# Notes on a minibinder for the Corynebacterium ribonuclease P protein

Target sequence: MLSPQHRLRSTALFGKTVRKGRKKGSRTVVVYVYQGAGRAEQVPSGVDERSGAGPRVGLVVSKAVGNAVTRHRVSRYLRHAAADVLKNRSGVAGADLPSGRSPLEVPVGACIVIRALPASASASVEELSRDVHSCIRRALAA

Starting binder sequence: DFSEFSDLEKDEMFGMAQNAGEDLYDELVDRGIYSITESEFYTRLANDFFEENEGQVTPLERELMNEEMAEAAAEFVAELRQ

A model of the two together, with the target as the first chain:
Amino acid sequence: MLSPQHRLRSTALFGKTVRKGRKKGSRTVVVYVYQGAGRAEQVPSGVDERSGAGPRVGLVVSKAVGNAVTRHRVSRYLRHAAADVLKNRSGVAGADLPSGRSPLEVPVGACIVIRALPASASASVEELSRDVHSCIRRALAA
Amino acid sequence: DFSEFSDLEKDEMFGMAQNAGEDLYDELVDRGIYSITESEFYTRLANDFFEENEGQVTPLERELMNEEMAEAAAEFVAELRQ
Repeated sequence: MLSPQHRLRSTALFGKTVRKGRKKGSRTVVVYVYQGAGRAEQVPSGVDERSGAGPRVGLVVSKAVGNAVTRHRVSRYLRHAAADVLKNRSGVAGADLPSGRSPLEVPVGACIVIRALPASASASVEELSRDVHSCIRRALAA
Repeated sequence: DFSEFSDLEKDEMFGMAQNAGEDLYDELVDRGIYSITESEFYTRLANDFFEENEGQVTPLERELMNEEMAEAAAEFVAELRQ
């Protein structure tokens, strides 16, 4: 489950991420990574900087993916995949990705939006995790 | 009139409402709360969202977000009762 400190809840940052972020796609998801914001934009109102600093992740799982049950399953899988990427960054010991994927250096100020594509409805958690990791890696490298 | 929003913008607002709804759903499950009404769920969802986004949404965006959060509340309350 994605920790509260890593949830992207600001509409302004969400929109900026989609409009100005680096976009990378896969079969099951599209990912936007925005890392050009100043420090003030990276700390949403009401968030304790001392306990909650770090990258933020938001999801878009639209009705094109499926009905409510399907969308909630996909959303939970994507939150898991995002949490694994964030745990497997900056040398965090004990990260347990099924494929042994490389750690990603996600900047503290990064905002990430993950959009589910229709194919995500039939994807395993392993395929979603691989696609999320790959898209984030490529967006950071761009 | 929501026709001023692109399909992408509507999907984004739907997604934000669903994300916020899932956050509240998880909190309620963690606390063992399964018998909340749709009205109560929606009220908590909307209050939390608009407090966190104070000054960041237009009146039209607020109207669409309220509709999306009402739909999310109906869906998540139904899931809590299963």

The target is the protein component of ribonuclease P from Corynebacterium, and the binder is a helical minibinder of 82 residues. Every structure and outcome here is a computational prediction, and none comes from an assay.

The site is rich in positive charge. In the starting design, binder helix 1 runs past target Phe14 and Val18, the strand residue Leu59, and Arg7, Arg9 and Arg79. Helix 2 meets target Arg9 and Thr11, while helix 3 faces target Lys63, Arg71, His72 and Arg76.

## The Thr11 edge and the His72 helix

Design 1 puts phenylalanine in place of Asn53 on binder helix 2. The asparagine hydrogen-bonds to the backbone of target Arg9 and Thr11, and also bonds to and rests against the Thr11 side chain. With this change, the binder's predicted hold on the target loosens greatly. Phe53 lies against target Arg9 and Ser10 but makes none of those bonds. Exposed backbone probably needs a polar partner, which a phenyl ring cannot be.

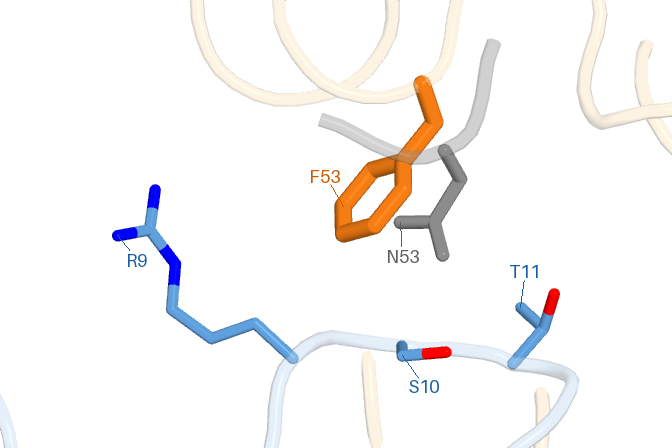
Phenylalanine (orange) in place of binder Asn53 (gray), with target Arg9, Ser10 and Thr11 in blue. The close-ups each come from a single predicted structure, whose polar contacts are dashed; the description keeps to bonds found in a majority of the models.

Design 2 has threonine in place of Phe49 on helix 2 and leucine in place of Glu79 on helix 3. Phe49 touches target Thr11, while Glu79 hydrogen-bonds to target His72 and forms a salt bridge with Arg76. This binder is predicted to roughly match the running best, and neither change is kept. Thr49 has no stable contact, and Leu79 sits against target Val69 and His72. Binder Gln18 and Phe76 lose His72, but Glu22 shifts its hydrogen bond there from target Ser75. The gains may offset the losses.

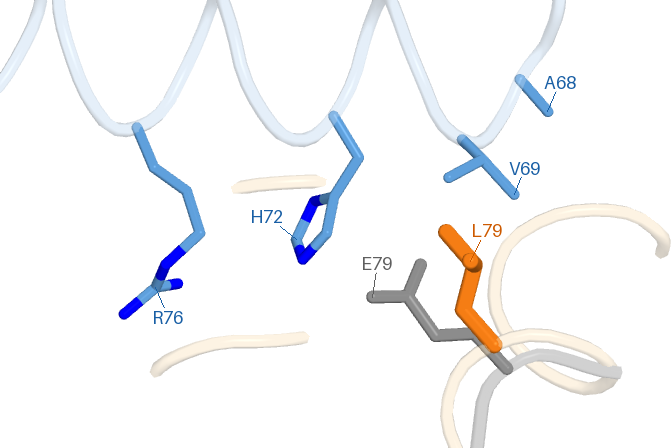
Leucine in place of binder Glu79, with target Ala68, Val69, His72 and Arg76.

## Helix 1 and its neighbours on helix 3

Design 3 puts glutamate in place of binder Phe14, a helix 1 residue that lies against target Ser62, Lys63 and Arg71. The model suggests that this leaves affinity lower than before. Glu14 still touches Ser62 and Lys63 and adds a salt bridge to the lysine, but it no longer reaches Arg71. A ring can cover the hydrocarbon stems of lysine and arginine, and that seems to be worth more here than another charge pair.

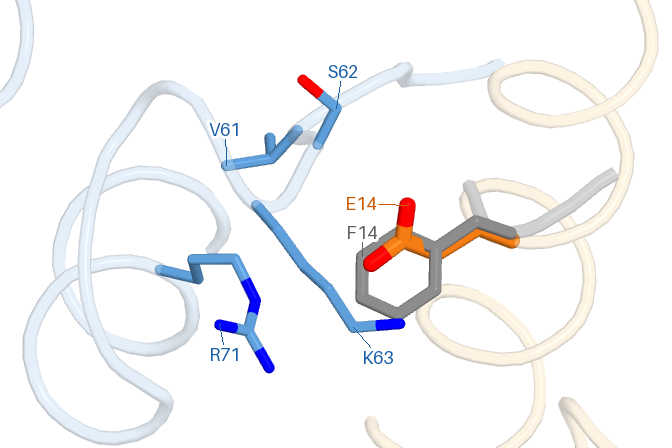
Glutamate in place of binder Phe14, with target Val61, Ser62, Lys63 and Arg71.

Design 4 has valine in place of Gln18, which hydrogen-bonds from helix 1 to target His72. With valine, the design is expected to rank far below the running best as a binder. The new residue finds no lasting partner. Binder Glu12 also loses target Phe14 and Val18, and Glu22 loses Ser75, although helix 3 gains some contact. Valine is short, nonpolar and less suited to helices, so it may unsettle helix 1 as well as remove a bond.

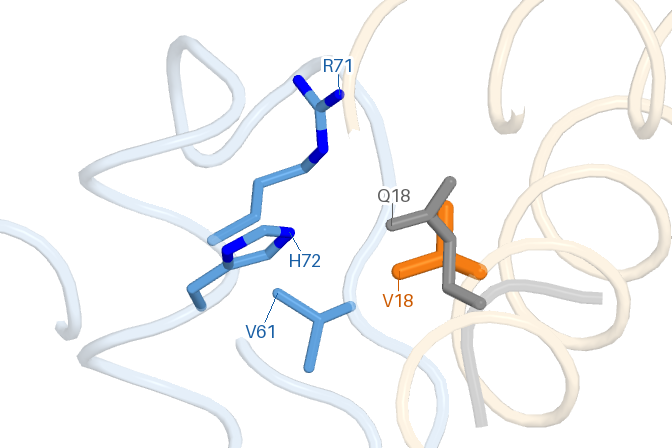
Valine in place of binder Gln18, with target Val61, Arg71 and His72.

Design 5 combines methionine in place of Asn19 on helix 1 with tyrosine in place of Phe76 on helix 3. Asn19 touches target Leu59 and hydrogen-bonds to its backbone, while its own backbone bonds to target Arg79. Phe76 rests on target His72. In the prediction, this binder holds the target much less firmly. Met19 touches target Gly58 and Leu59 without either hydrogen bond, and Tyr76 stays on His72. The lost bond to the strand is a plausible cause, but the two changes cannot be separated.

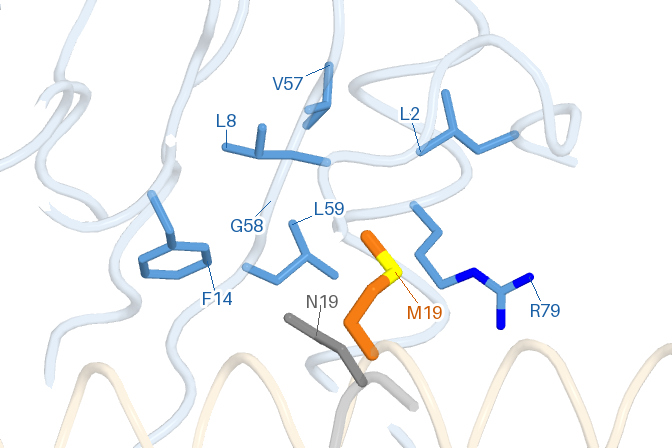
Methionine in place of binder Asn19, with target residues including Gly58, Leu59 and Arg79.

Design 6 changes helix 3, with threonine in place of Phe76 and glutamine in place of Glu79. Both old residues contact target His72, and Glu79 also pairs with target Arg76. The modelled hold on the target loosens. Thr76 falls out of contact, and Gln79 keeps a bond to His72 but has no charge for the salt bridge. Binder Glu22 replaces Gln18 at His72. Design 2 tolerates similar losses, perhaps because its leucine supplies new nonpolar contact.

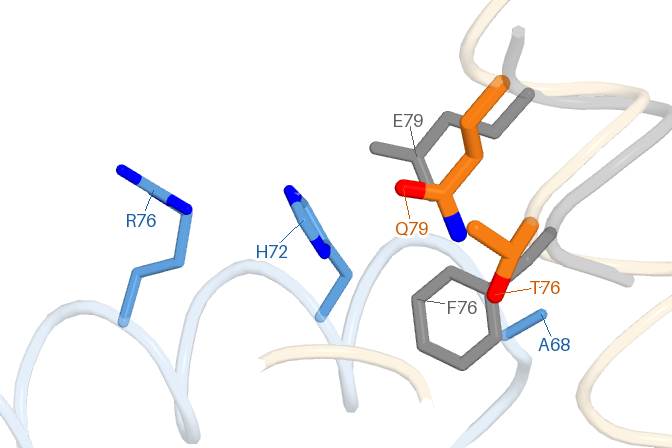
Glutamine in place of binder Glu79 and threonine in place of Phe76, with target Ala68, His72 and Arg76.

Design 7 puts arginine in place of Leu8, which touches target Val18 from the start of helix 1. The binder with arginine is computed to be about level with the running best, and the change is set aside. Arg8 only grazes target Val18 and Tyr32. Binder Gln18 again gives up target His72, while Glu22, Tyr25 and Glu79 gain contact with it. Position 8 may be exposed enough for a charged tip to stay in water.

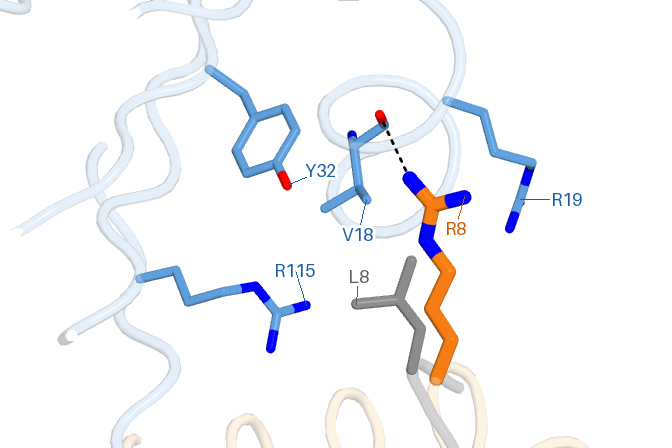
Arginine in place of binder Leu8, with target Val18, Arg19, Tyr32 and Arg115.

Design 8 has glutamate in place of binder Phe14 and tryptophan in place of Asn19. The phenylalanine covers target Ser62, Lys63 and Arg71, and the asparagine bonds to the backbone of target Leu59. The model puts affinity far lower than before. Glu14 touches only Ser62. Trp19 spreads across target Leu2, Arg7, Gly58, Leu59 and Arg79, but without the bond to the strand. Glutamate alone costs less in design 3, so the tryptophan probably adds to the harm. As with methionine, extra bulk seems a poor substitute for a well-placed amide.

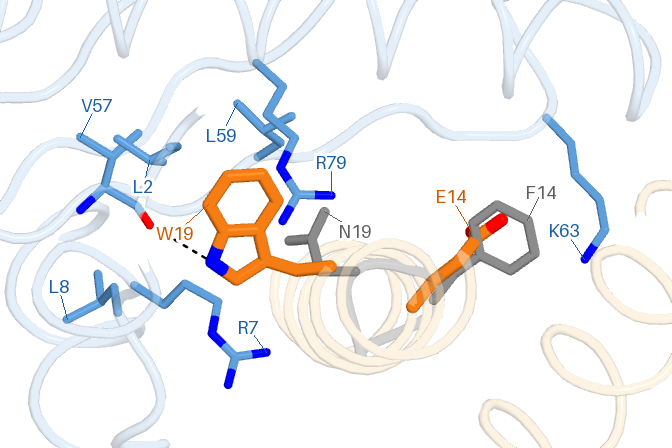
Tryptophan in place of binder Asn19 and glutamate in place of Phe14, with target residues including Leu2, Arg7, Leu59, Lys63 and Arg79.

Design 9 brings glutamine in place of Met16 and glutamate in place of Asp23, both on helix 1. Met16 lies against target Thr11 and Phe14, and Asp23 forms salt bridges with target Arg7, Arg9 and Arg79. This design is predicted to rank far above the running best as a binder, and both changes are carried forward.

Gln16 keeps the methionine's contacts and adds a hydrogen bond to Thr11. Glu23 touches Arg7 and pairs with Arg9, while target Arg79 now bonds with the side chains of binder Asn19 and Glu22. The gain may come from giving the threonine a polar partner, from a better sharing of the arginines, or from both.

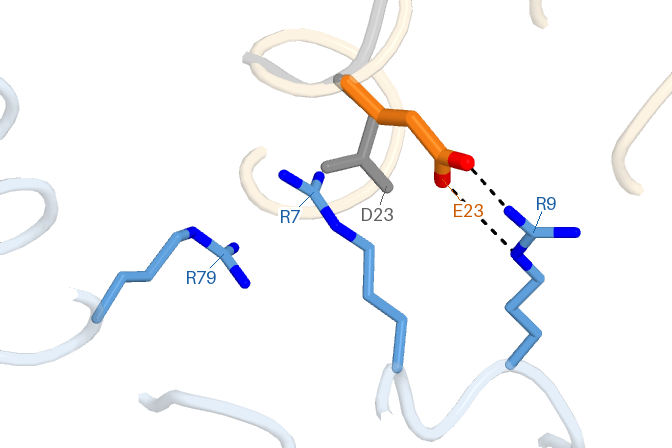
Glutamate in place of binder Asp23, with target Arg7, Arg9 and Arg79.

Design 10 puts tyrosine in place of binder Phe14, whose ring still lies on target Ser62, Lys63 and Arg71. With tyrosine, the binder is expected to hold the target far less firmly. Tyr14 keeps no consistent contact, and binder Gln18 and Glu75 lose hydrogen bonds to target His72. The added hydroxyl may lack room or a partner. Together with the glutamate result, this suggests a spot suited to a plain nonpolar ring.

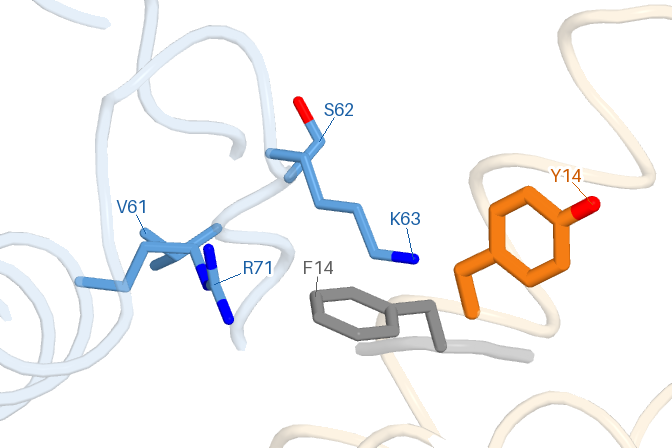
Tyrosine in place of binder Phe14, with target Val61, Ser62, Lys63 and Arg71.

## The target's N-terminal segment and strands

Design 11 has glutamate in place of Asp26, a helix 1 residue that pairs with target Arg7 in the running best. The predicted hold is essentially unchanged, so Asp26 stays. Glu26 makes the same salt bridge, and binder Glu23 also picks one up with Arg7. A flexible arginine can probably meet an acid of either length.

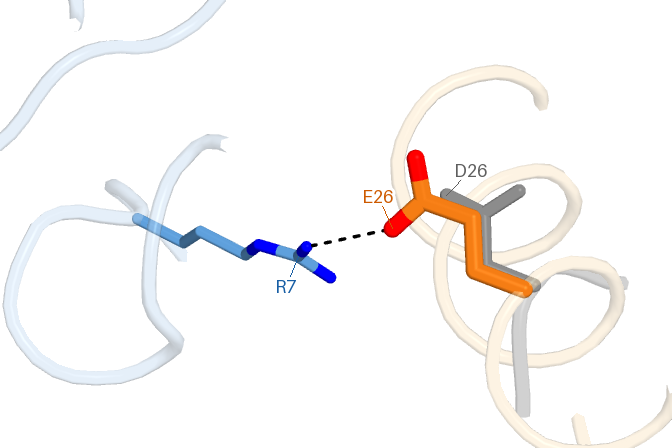
Glutamate in place of binder Asp26, with target Arg7.

Design 12 puts arginine in place of Gln16, which hydrogen-bonds to target Thr11 and touches both it and target Phe14. This binder is predicted to underperform the running best by a wide margin. Arg16 keeps those contacts and adds a bond to the backbone of target Arg9. However, binder Asn19 loses its bond to target Leu59, and Gln18 loses its bond to His72. The longer, positive side chain may displace helix 1 on an already positive surface.

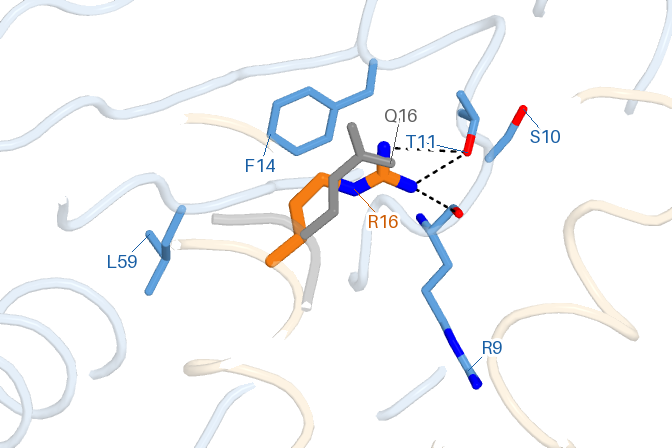
Arginine in place of binder Gln16, with target Arg9, Ser10, Thr11, Phe14 and Leu59.

Design 13 has valine in place of Glu12 on helix 1. The glutamate lies against target Phe14 and Val18 and pairs with target Arg19. The model suggests that valine leaves affinity higher than before, and this design becomes the running best. Val12 touches only target Phe14, but binder Leu8 now reaches target Arg115, Glu23 pairs with Arg7, and binder Val57 meets Thr11. A compact nonpolar group probably suits the aromatic neighbour better than an acid does, even at the price of a salt bridge.

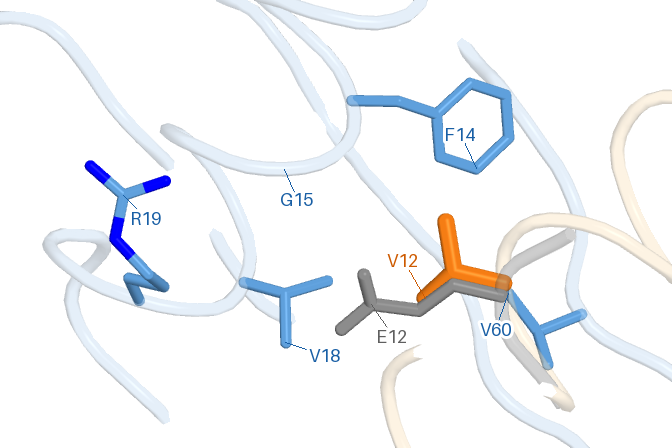
Valine in place of binder Glu12, with target Phe14, Gly15, Val18, Arg19 and Val60.

Design 14 puts glycine in place of Asp11, a helix 1 residue that touches target Ser62 and forms a salt bridge with Arg115 on a target strand. With glycine, the design is expected to rank far below the running best as a binder. Gly11 merely brushes target Val60 and Ser62, and binder Gln16 and Glu22 lose some of their contacts. Both the missing charge pair and glycine's tendency to loosen a helix could contribute.

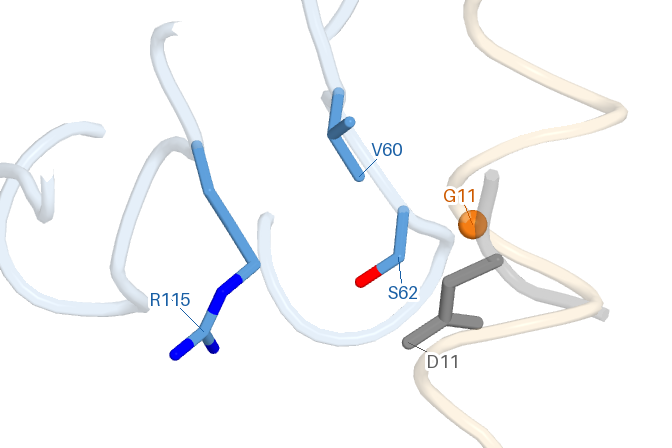
Glycine in place of binder Asp11, with target Val60, Ser62 and Arg115.

## Helix 2 and the adjoining loop

Design 15 has proline in place of binder Val57, a loop residue resting on target Thr11. As modelled, the binder holds the target less firmly. Pro57 has no regular contact with the target, and the other contacts stay as they are. The lost packing may account for the drop, or proline may restrict the shape of the loop.

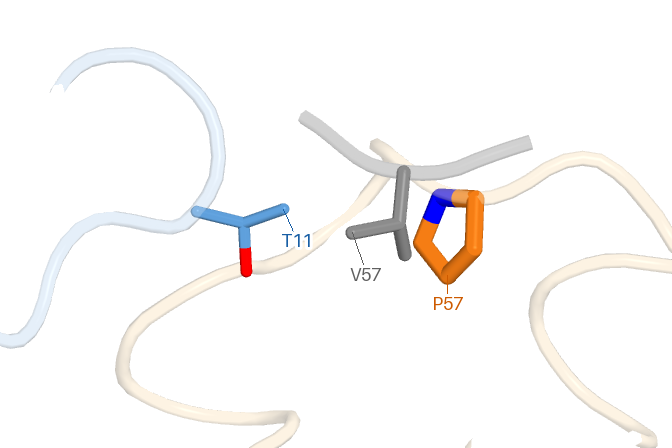
Proline in place of binder Val57, with target Thr11.

Design 16 puts aspartate in place of Glu52, which leans on target Arg9 from helix 2. The computed hold stays about the same, and the change is not kept. Asp52 touches Arg9 too, so this contact appears to tolerate a shorter acid.

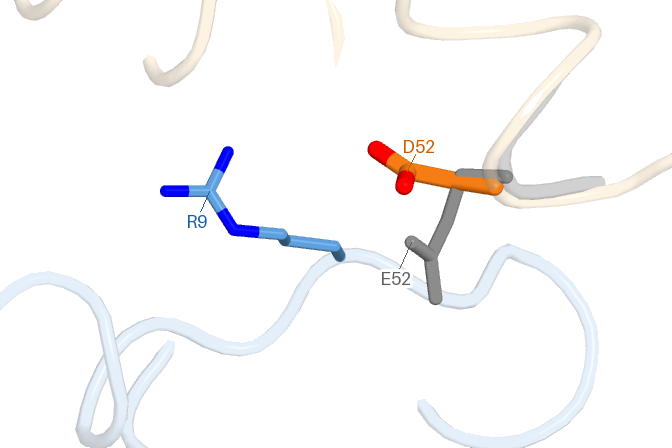
Aspartate in place of binder Glu52, with target Arg9.

## Around target Arg76, His72 and Val18

Design 17 has glutamate in place of both Asp26 and Asp30 on helix 1. In the running best, Asp26 now pairs with target Arg76, and Asp30 has no settled partner on the target. This binder is predicted to roughly match the running best, so both aspartates stay. Glu26 pairs with target Arg7 instead, and Glu30 remains free. As in design 11, position 26 seems able to find an arginine with either acid.

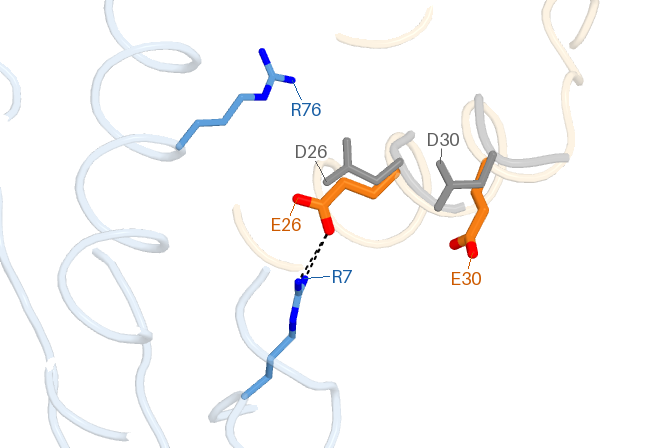
Glutamate in place of binder Asp26 and Asp30, with target Arg7 and Arg76.

Design 18 puts glutamine in place of Glu22 on helix 1. The glutamate hydrogen-bonds to target Ser75 and forms salt bridges with Arg76 and Arg79. The modelled affinity comes out lower than before. Gln22 only rests against Arg79, and binder Tyr25 and Asp26 both lose Arg76. Glutamine is nearly the same size as glutamate, which points to the negative charge as the useful feature.

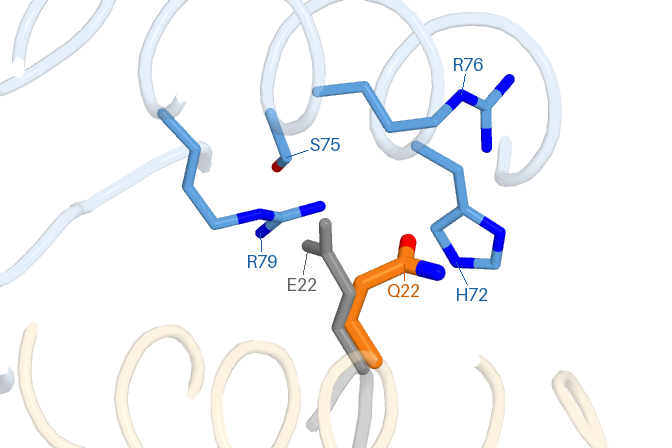
Glutamine in place of binder Glu22, with target His72, Ser75, Arg76 and Arg79.

Design 19 combines tyrosine in place of Leu8 with glutamine in place of Phe76. Leu8 touches target Val18 and Arg115, and Phe76 lies on target His72. The prediction ranks this design far below the running best as a binder. It cannot be placed on the target with confidence, so there are no contacts to explain the result or to single out either change.

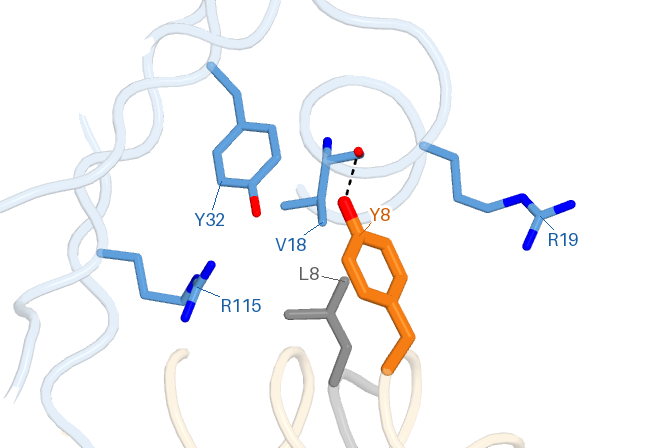
Tyrosine in place of binder Leu8, with target Val18, Arg19, Tyr32 and Arg115.

## The whole interface

The best overall is design 13, with valine in place of Glu12, glutamine in place of Met16 and glutamate in place of Asp23. It is predicted to bind far better than the starting design, and its interface is modelled with confidence.

Final binder sequence: DFSEFSDLEKDVMFGQAQNAGEELYDELVDRGIYSITESEFYTRLANDFFEENEGQVTPLERELMNEEMAEAAAEFVAELRQ

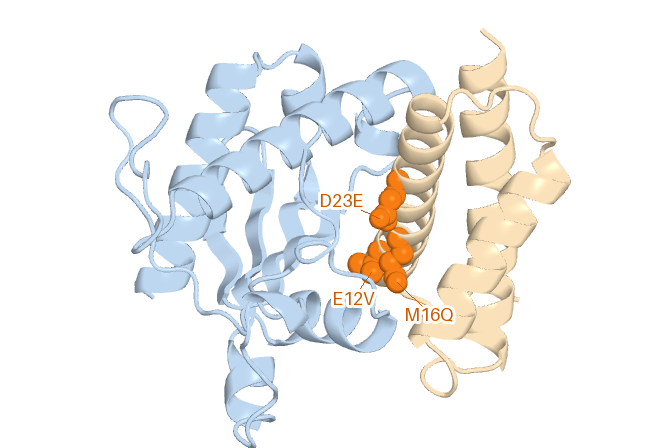
The final complex, with the target in pale blue, the binder in pale orange and the side chains that differ from the start as orange spheres.

The predictions favor a binder whose helix 1 carries most of the interface and presents acids to the target's basic residues. Binder Asp11 pairs with target Arg115, Glu22 with Arg76 and Arg79, and Glu23 with Arg7 and Arg9. On helix 3, Glu71, Glu75 and Glu79 meet target Lys63, Arg71 and Arg76. Either acid serves at binder positions 26 and 52.

They also favor amides where the target offers hydrogen bonds: binder Asn19 at the backbone of target Leu59, Asn53 at the backbone of Arg9 and Thr11, and Gln18 at His72. Gln16 at Thr11 fits this pattern, although its benefit is seen only together with Glu23. The preferred nonpolar contacts are binder Phe14 against target Ser62, Lys63 and Arg71, Val12 against target Phe14, and Val57 against target Thr11.

The predictions argue against trading the amides at binder positions 18, 19 and 53 for hydrophobic groups, even ones that touch more of the target. They also disfavor glutamate or tyrosine at 14, arginine at 16, glycine at 11, proline at 57 and removing the charge at 22. Keeping Phe76 is the cautious choice, since every design that replaces it fares worse, though always alongside a second change.